# Sequence changes in a minibinder against a TfoX N-terminal domain-containing protein

The target is a TfoX N-terminal domain-containing protein from Roseobacteraceae.

Target sequence: MGPVLLWRGRTGKEMGMAFDEGEAEILRTDLSGLKGLTEKAMFGGLCFFQNGNMIGGVRRAAEGGALMRVGKDNMKAALASDGVTPMVMGGRTMGGYVAVTREALADDLTRTRLLDMALTFTASLPPK

Starting binder sequence: SKQAELAAETSEEELKIMKKALKLFLKKIKENPGDEFDVESEIQVMALMLNPKTDKDAKELLKEVEKELKKLQ

Predicted complex (target, then binder):
């Protein structure tokens, strides 16, 4: 089974391919009332945008947790939290992005702190 | 049927976005030999979902996506 078909649930049954609705709802609630907020479900995850700029998102349930765009200047502060690591793809760090474990995302203090960083950063960006 | 047609269109659209994201990712890795790179639109979405571990994995995934797109044309 090829990677694309495995990702889409080649058997026609997608076990745990969608994002965790509980994690999505926690983020949706925390972001409630934000001006310019939109969300887009794609590739089994759920991404949140402010004026077209990515804030972060909930990963596929099989991965769990979240991706947060905290910005390069906030990386040191973000990485000081347990369960928060640089987002890595292909062995390279995605500058300004952190991966957040299920446990860290479930922790209200850690999640709120990371979201504040992400919202401060995205508010500094021109609208898209 | 209308539902079958809409599902096919969604699948092709997702594959096109994935193709663009994988191509951009591979270009960014090649152009940025250091351990960090800047990220743009399609790569952001791909990071939520695909997370290829190596450039080889990304190249293999791109070939699979192109193969699937060709079947839909």
């Amino acid at each position: 089974m090829g990677p694309v078909l495995l990702w889409r649930g080649r058997t026609g049954k997608e076990m745990g391919m969608a994002f965790d609705e509980g994690e999505a709802e926690i983020l949706r609630t925390d972001l409630s009332g934000l001006k310019g907020l939109t969300e887009k479900a794609m590739f089994g995850g759920l991404c949140f945008f402010q004026n077209g700029n990515m804030i972060g998102g909930v990963r596929r349930a099989a991965e769990g947790g979240a991706l947060m765009r905290v910005g390069k200047d906030n990386m040191k502060a973000a990485l000081a939290s347990d369960g928060v690591t640089p987002m890595v793809m292909g062995g390279r760090t995605m500058g300004g992005y952190v991966a957040v474990t299920r446990e860290a995302l479930a922790d209200d203090l850690t999640r709120t702190r990371l979201l504040d960083m992400a919202l401060t950063f995205t508010a500094s960006l021109p609208p898209k | 049927s209308k539902q079958a047609e809409l599902a096919a269109e969604t699948s092709e659209e997702e594959l096109k976005i994935m193709k663009k994201a994988l191509k951009l990712f591979l270009k960014k890795i090649k152009e940025n030999p250091g351990d960090e790179f800047d990220v743009e639109s399609e790569i952001q979405v791909m990071a939520l979902m695909l997370n290829p571990k190596t450039d080889k994995d990304a190249k293999e995934l791109l070939k699979e996506v192109e193969k699937e797109l060709k079947k839909l044309q």

All structures and binding effects described here are computed predictions, not measurements.

## Mutant 1: p.Glu40Asp + p.Val45Gln

Neither binder Glu40, in a loop, nor Val45, in helix 3, touches the target steadily. The mutant ranks higher than the start and becomes the parent sequence.

Asp40 forms salt bridges with target Arg69 and Lys128, while Gln45 rests against target Met54 and hydrogen-bonds to Tyr97. Nearby, binder Glu42 gains a salt bridge with target Lys40. The shorter acid probably fits the basic patch better, and glutamine offers an amide that valine lacks, but their contributions cannot be separated.

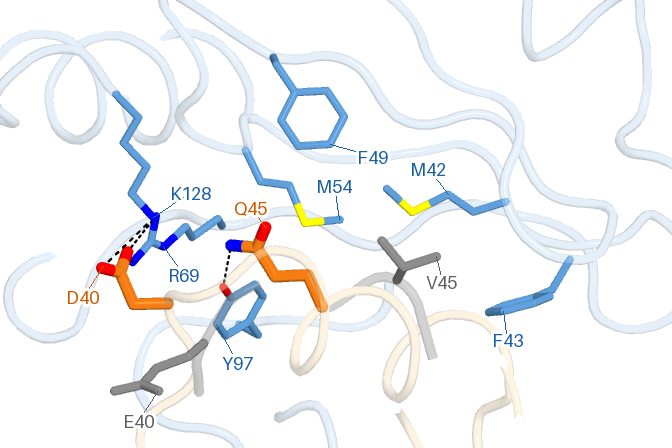
Changes p.Glu40Asp + p.Val45Gln, with old side chains gray, new ones orange, and target residues, including Met54, Arg69, Tyr97 and Lys128, blue. Throughout, dashed lines are the polar contacts of just the one model drawn; the text counts only contacts that most of the models share.

## Mutant 2: p.Leu50Met + p.Asn51Phe

In the binder loop after helix 3, Leu50 touches target Phe43 and makes a backbone hydrogen bond to Arg60. Binder Asn51 hydrogen-bonds to target Glu63 and contacts Met87. Replacing both is predicted to diminish binding.

Met50 meets target Trp7 and Phe43, and Phe51 meets target Met89, but the hydrogen bonds disappear. Nonpolar contact apparently does not make up for them.

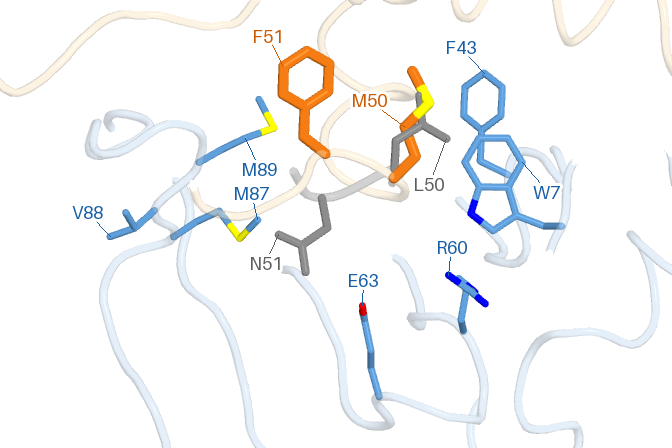
Changes p.Leu50Met + p.Asn51Phe near target Trp7, Phe43, Arg60, Glu63 and Met89.

## Mutant 3: p.Thr10Gln + p.Thr54Asn

Both threonines lie in binder loops: Thr10 has no stable target contact, and Thr54 only grazes target Gly90 and Gly91. This mutant underperforms in silico.

The binder docks differently, with neither new residue engaging the target. The contacts offer no clear explanation.

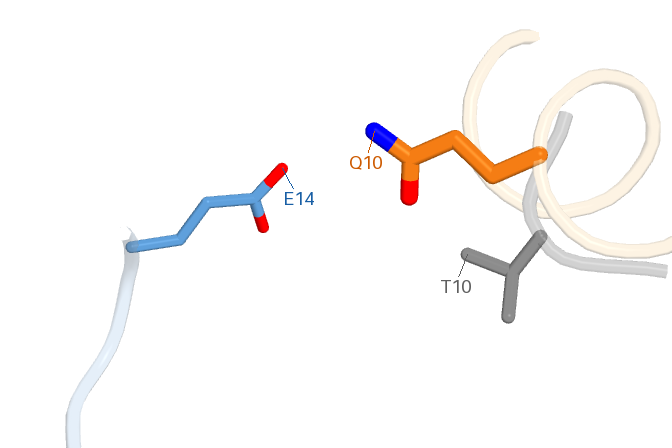
Change p.Thr10Gln near target Glu14, with the parent overlaid on the mutant's pose.

## Mutant 4: p.Glu60Ile

Binder Glu60, in helix 4, makes no lasting contact with the target. The change is predicted to be neutral and is not kept.

Ile60 finds no partner either, suggesting that the charge here matters little. Binder Leu61 loses contact with target Val4 at no evident cost.

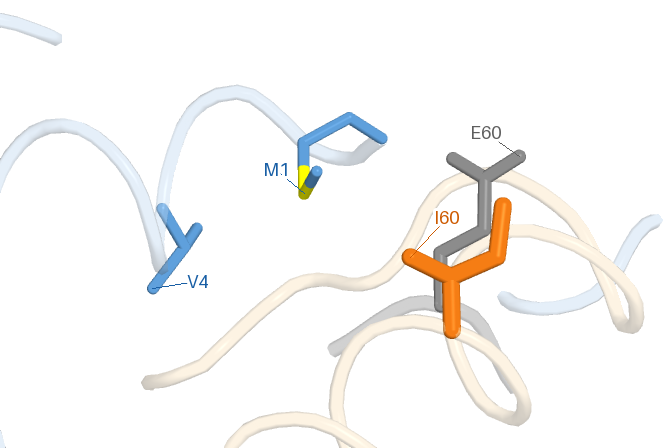
Change p.Glu60Ile with target Met1 and Val4.

## Mutant 5: p.Glu14Arg + p.Glu68Asp

Binder Glu14, in helix 2, lies against target Phe43, whereas binder Glu68, in helix 4, has no regular target partner. The pair is predicted to be strongly deleterious.

No reliable binding arrangement emerges, so new contacts are unknown. Reversing the charge at an interface position seems the likelier cause, although neither change is tested alone.

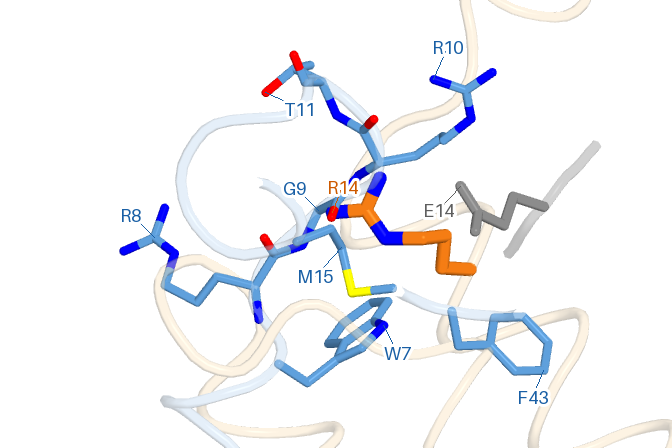
Change p.Glu14Arg placed on the parent's pose, near target Trp7, Arg8, Arg10 and Phe43.

## Mutant 6: p.Asp40Ala + p.Met49Arg

The binder's loop residue Asp40 pairs with target Arg69 and Lys128. Its Met49, in helix 3, nestles against target Met42, Gly45 and Cys47. The mutant ranks far lower than the parent sequence.

The binder cannot be placed with confidence. Alanine cannot form salt bridges, and arginine brings charge to a largely nonpolar patch, so either could be responsible.

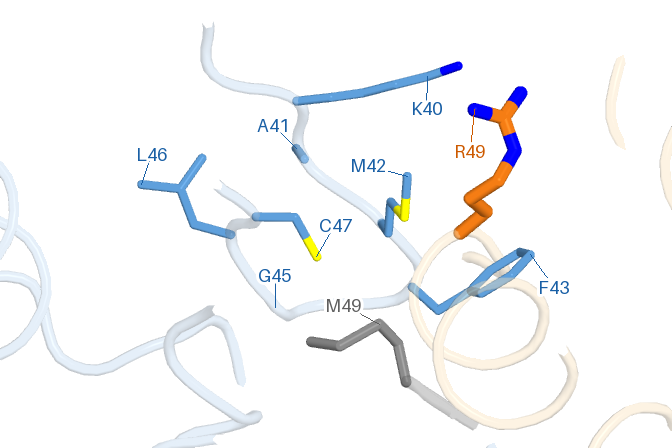
Change p.Met49Arg placed on the parent's pose, near target Lys40, Met42, Gly45 and Cys47.

## Mutant 7: p.Asn51Phe + p.Lys53Ala

Binder Asn51 hydrogen-bonds to target Glu63. In the same loop, Lys53 bonds backbone to backbone with target Gly90 and Gly91, but sits near the like-charged target Arg59. This mutant is predicted to bind more weakly.

Neither Phe51 nor Ala53 holds a steady contact. Any relief from charge repulsion seems outweighed by the loop's lost hydrogen bonds.

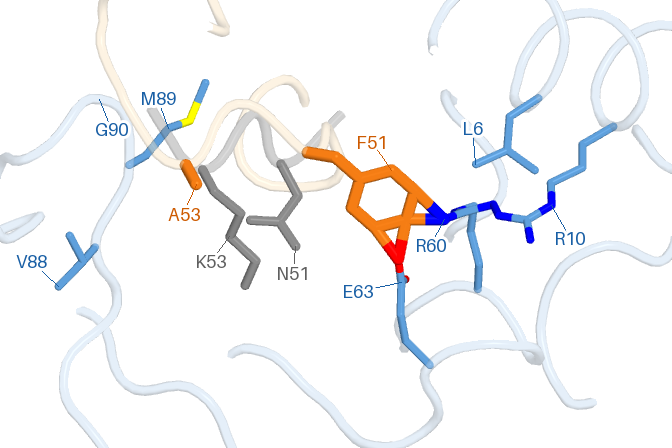
Changes p.Asn51Phe + p.Lys53Ala near target Arg60, Glu63, Met89 and Gly90.

## Mutant 8: p.Ser11Glu

Ser11 occupies a binder loop and has no persistent target contact. Glutamate here is predicted to be deleterious.

Glu11 also stays unengaged, yet the binder adopts another pose. Direct contacts do not account for the result.

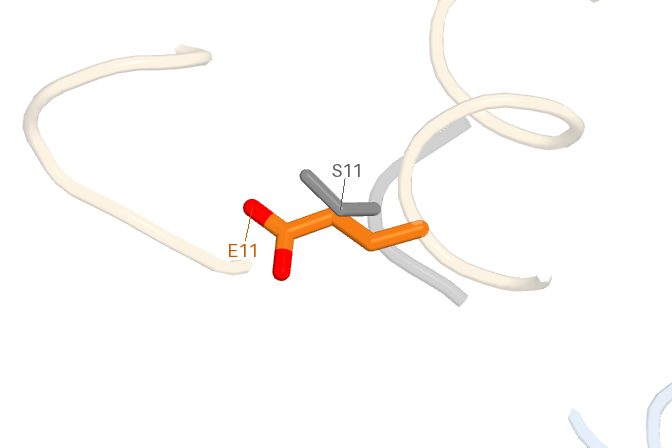
Change p.Ser11Glu, with the parent overlaid on the mutant's pose and no target residue close enough to draw.

## Mutant 9: p.Glu14Leu + p.Glu60Phe

In the binder, Glu14 of helix 2 touches target Phe43, and Glu60 of helix 4 has no steady partner. The mutant ranks about level with the parent sequence, which stays in place.

Although the pose differs, Leu14 still touches target Phe43, and Phe60 remains unengaged. Position 14 therefore appears not to require a negative charge.

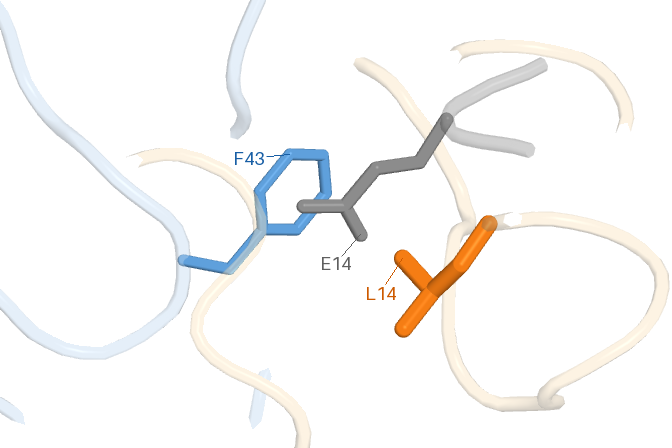
Change p.Glu14Leu beside target Phe43, with the parent overlaid on the mutant's pose.

## Mutant 10: p.Asp40Val + p.Asn51His

These binder loop positions both make polar contacts, Asp40 with target Arg69 and Lys128, and Asn51 with target Glu63. Together the changes are predicted to diminish binding sharply.

The modelled complex is too uncertain to inspect. Valine removes the acid, and histidine may not reproduce asparagine's hydrogen-bond geometry, plausibly loosening both loops.

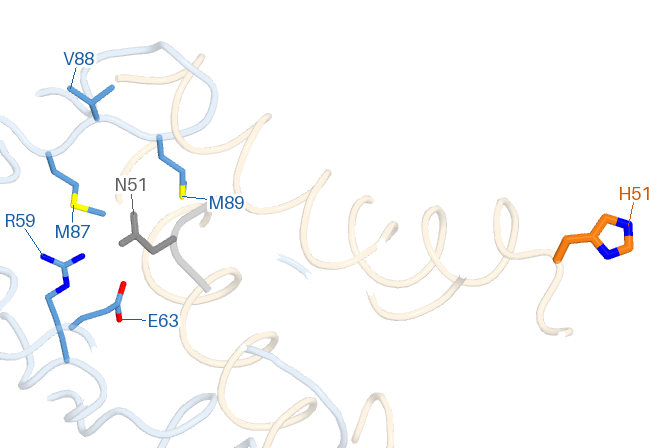
Change p.Asn51His placed on the parent's pose, near target Arg59, Glu63 and Met87.

## Mutant 11: p.Phe37Pro + p.Asp40Gly

Binder Phe37 leans on target Met94 and pairs its backbone with target Thr93 and Gly95. Further along this loop, Asp40 bridges to target Arg69 and Lys128. The mutant ranks lower.

In a shifted pose, Pro37 retains only the Met94 contact, and Gly40 merely brushes target Lys128. Proline has no backbone NH to donate and glycine has no charge, so both probably contribute.

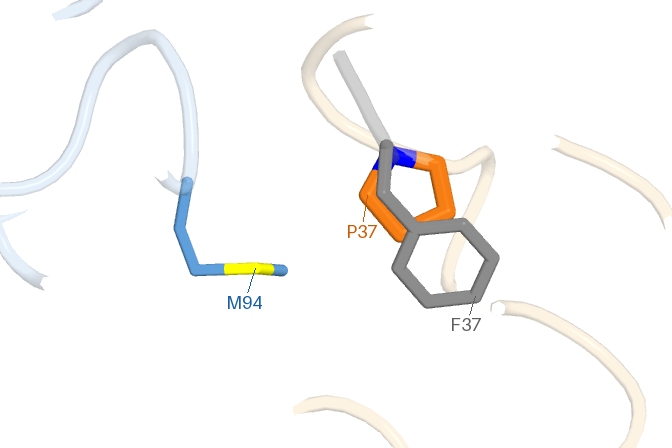
Change p.Phe37Pro beside target Met94, with the parent overlaid on the mutant's pose.

## Mutant 12: p.Glu60Asn

This change puts a small amide in place of binder Glu60, which lacks a target partner in helix 4. The predicted effect is neutral, and the parent sequence is retained.

The pose shifts, but Asn60 gains no contact. Together with isoleucine and phenylalanine, this suggests a tolerant position.

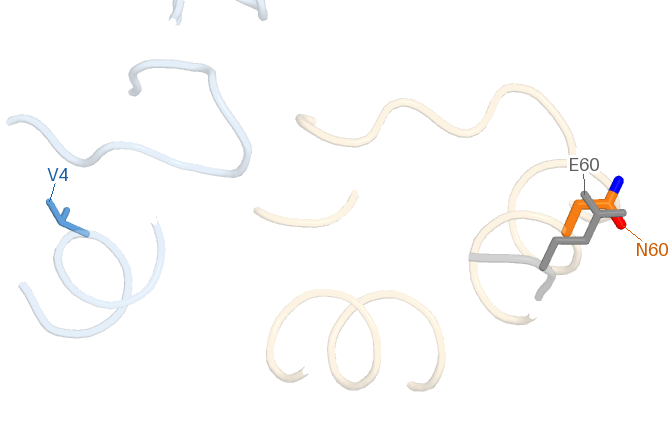
Change p.Glu60Asn with target Val4.

## Mutant 13: p.Thr10Met + p.Ala58Met

Neither the binder's loop residue Thr10 nor its Ala58, in helix 4, reaches the target consistently. The mutant outperforms the parent sequence in silico by a wide margin, and both changes are carried forward.

With a shift in pose, Met10 settles against target Phe43, and Met58 against target Met89 and Gly90. Binder Glu14 and Ile17 also gain contact with target Met42. Long, flexible nonpolar side chains probably reach surfaces that the short ones miss, though neither methionine can take sole credit.

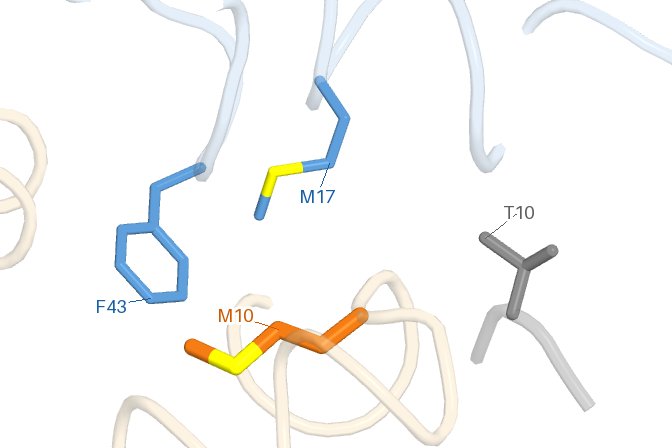
Change p.Thr10Met near target Met17 and Phe43, with the parent overlaid on the mutant's pose.

## Mutant 14: p.Phe25Asn + p.Glu36Lys

Binder Phe25, in helix 2, presses against target Met89 and Met94, while the binder's loop residue Glu36 forms a salt bridge with target Lys72. The mutant is predicted to bind far more weakly.

No dependable pose is found. Asparagine likely gives up nonpolar packing, and lysine may repel target Lys72, but their shares are unknown.

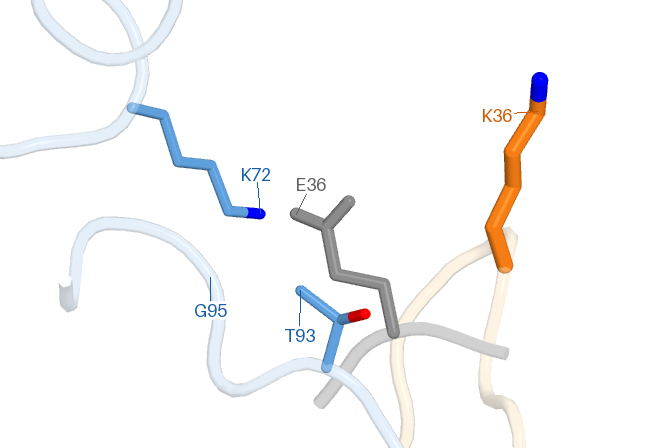
Change p.Glu36Lys placed on the parent's pose, near target Lys72, Thr93 and Gly95.

## Mutant 15: p.Phe37Ile

The binder's loop residue Phe37 contacts target Arg92 and Met94, with backbone hydrogen bonds to target Thr93 and Gly95. Isoleucine is predicted to boost binding and joins the parent sequence.

Ile37 keeps all these interactions, and binder Glu42 gains packing against target Lys40, while binder Glu36 and Met49 lose some contacts. A beta-branched residue may favor the extended backbone needed for pairing, but the contacts alone do not settle the reason.

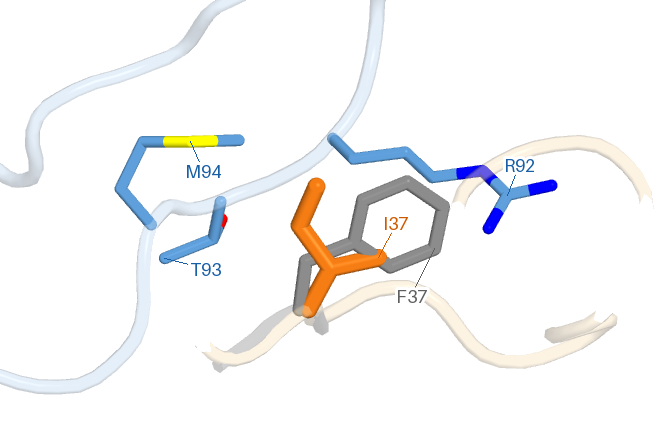
Change p.Phe37Ile beside target Arg92, Thr93 and Met94.

## Mutant 16: p.Leu22Met + p.Glu42Leu

Binder Leu22, in helix 2, lightly touches target Met89. Binder Glu42, in helix 3, forms a salt bridge with target Lys40 and lies against Phe49. The mutant ranks far lower and is set aside.

Its placement on the target is unresolved. Losing the salt bridge is a plausible cause, although Met22 may also interfere.

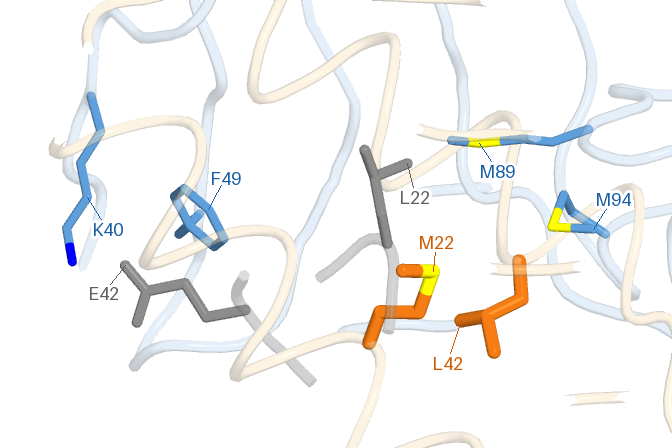
Changes p.Leu22Met + p.Glu42Leu placed on the parent's pose, near target Lys40, Phe49, Met89 and Met94.

## What the predictions favor

The best design is mutant 15, which carries p.Thr10Met + p.Phe37Ile + p.Glu40Asp + p.Val45Gln + p.Ala58Met. It ranks far higher than the start, and its interface is predicted with confidence.

Final binder sequence: SKQAELAAEMSEEELKIMKKALKLFLKKIKENPGDEIDVDSEIQQMALMLNPKTDKDMKELLKEVEKELKKLQ

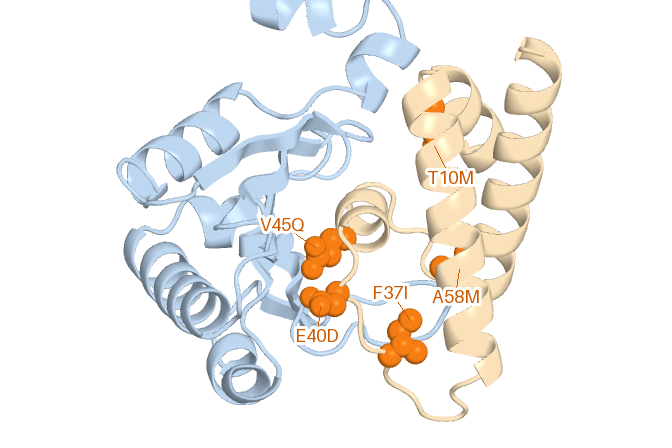
The final complex, with the target pale blue, the binder pale orange, and side chains that differ from the start as orange spheres.

The predictions favor nonpolar side chains over the target's hydrophobic patches. Binder Met10, Ile17 and Met18 gather around target Phe43, while binder Phe25, Ile37, Leu48 and Met58 cover the region of target Met89 and Met94. Binder Met49 lies against target Cys47 and Leu67.

They also favor acids facing the target's basic residues: Glu36 and Asp38 for target Lys72, Asp40 for target Arg69 and Lys128, and Glu42 for target Lys40. The amides of binder Gln45 and Asn51 add hydrogen bonds. Binder positions 35, 37, 52 and 53 pair their backbones with the target loop from Gly90 to Gly95, and isoleucine is preferred to phenylalanine at 37.

The lower-ranked mutants argue against removing interface acids, and against positive charge at binder positions 14, 36 or 49, a small polar residue at 25, proline at 37 or a ring at 51. These warnings come from paired changes, so each is an inference. Glutamate at binder position 11 is disfavored on its own, while varying position 60 offers no predicted gain.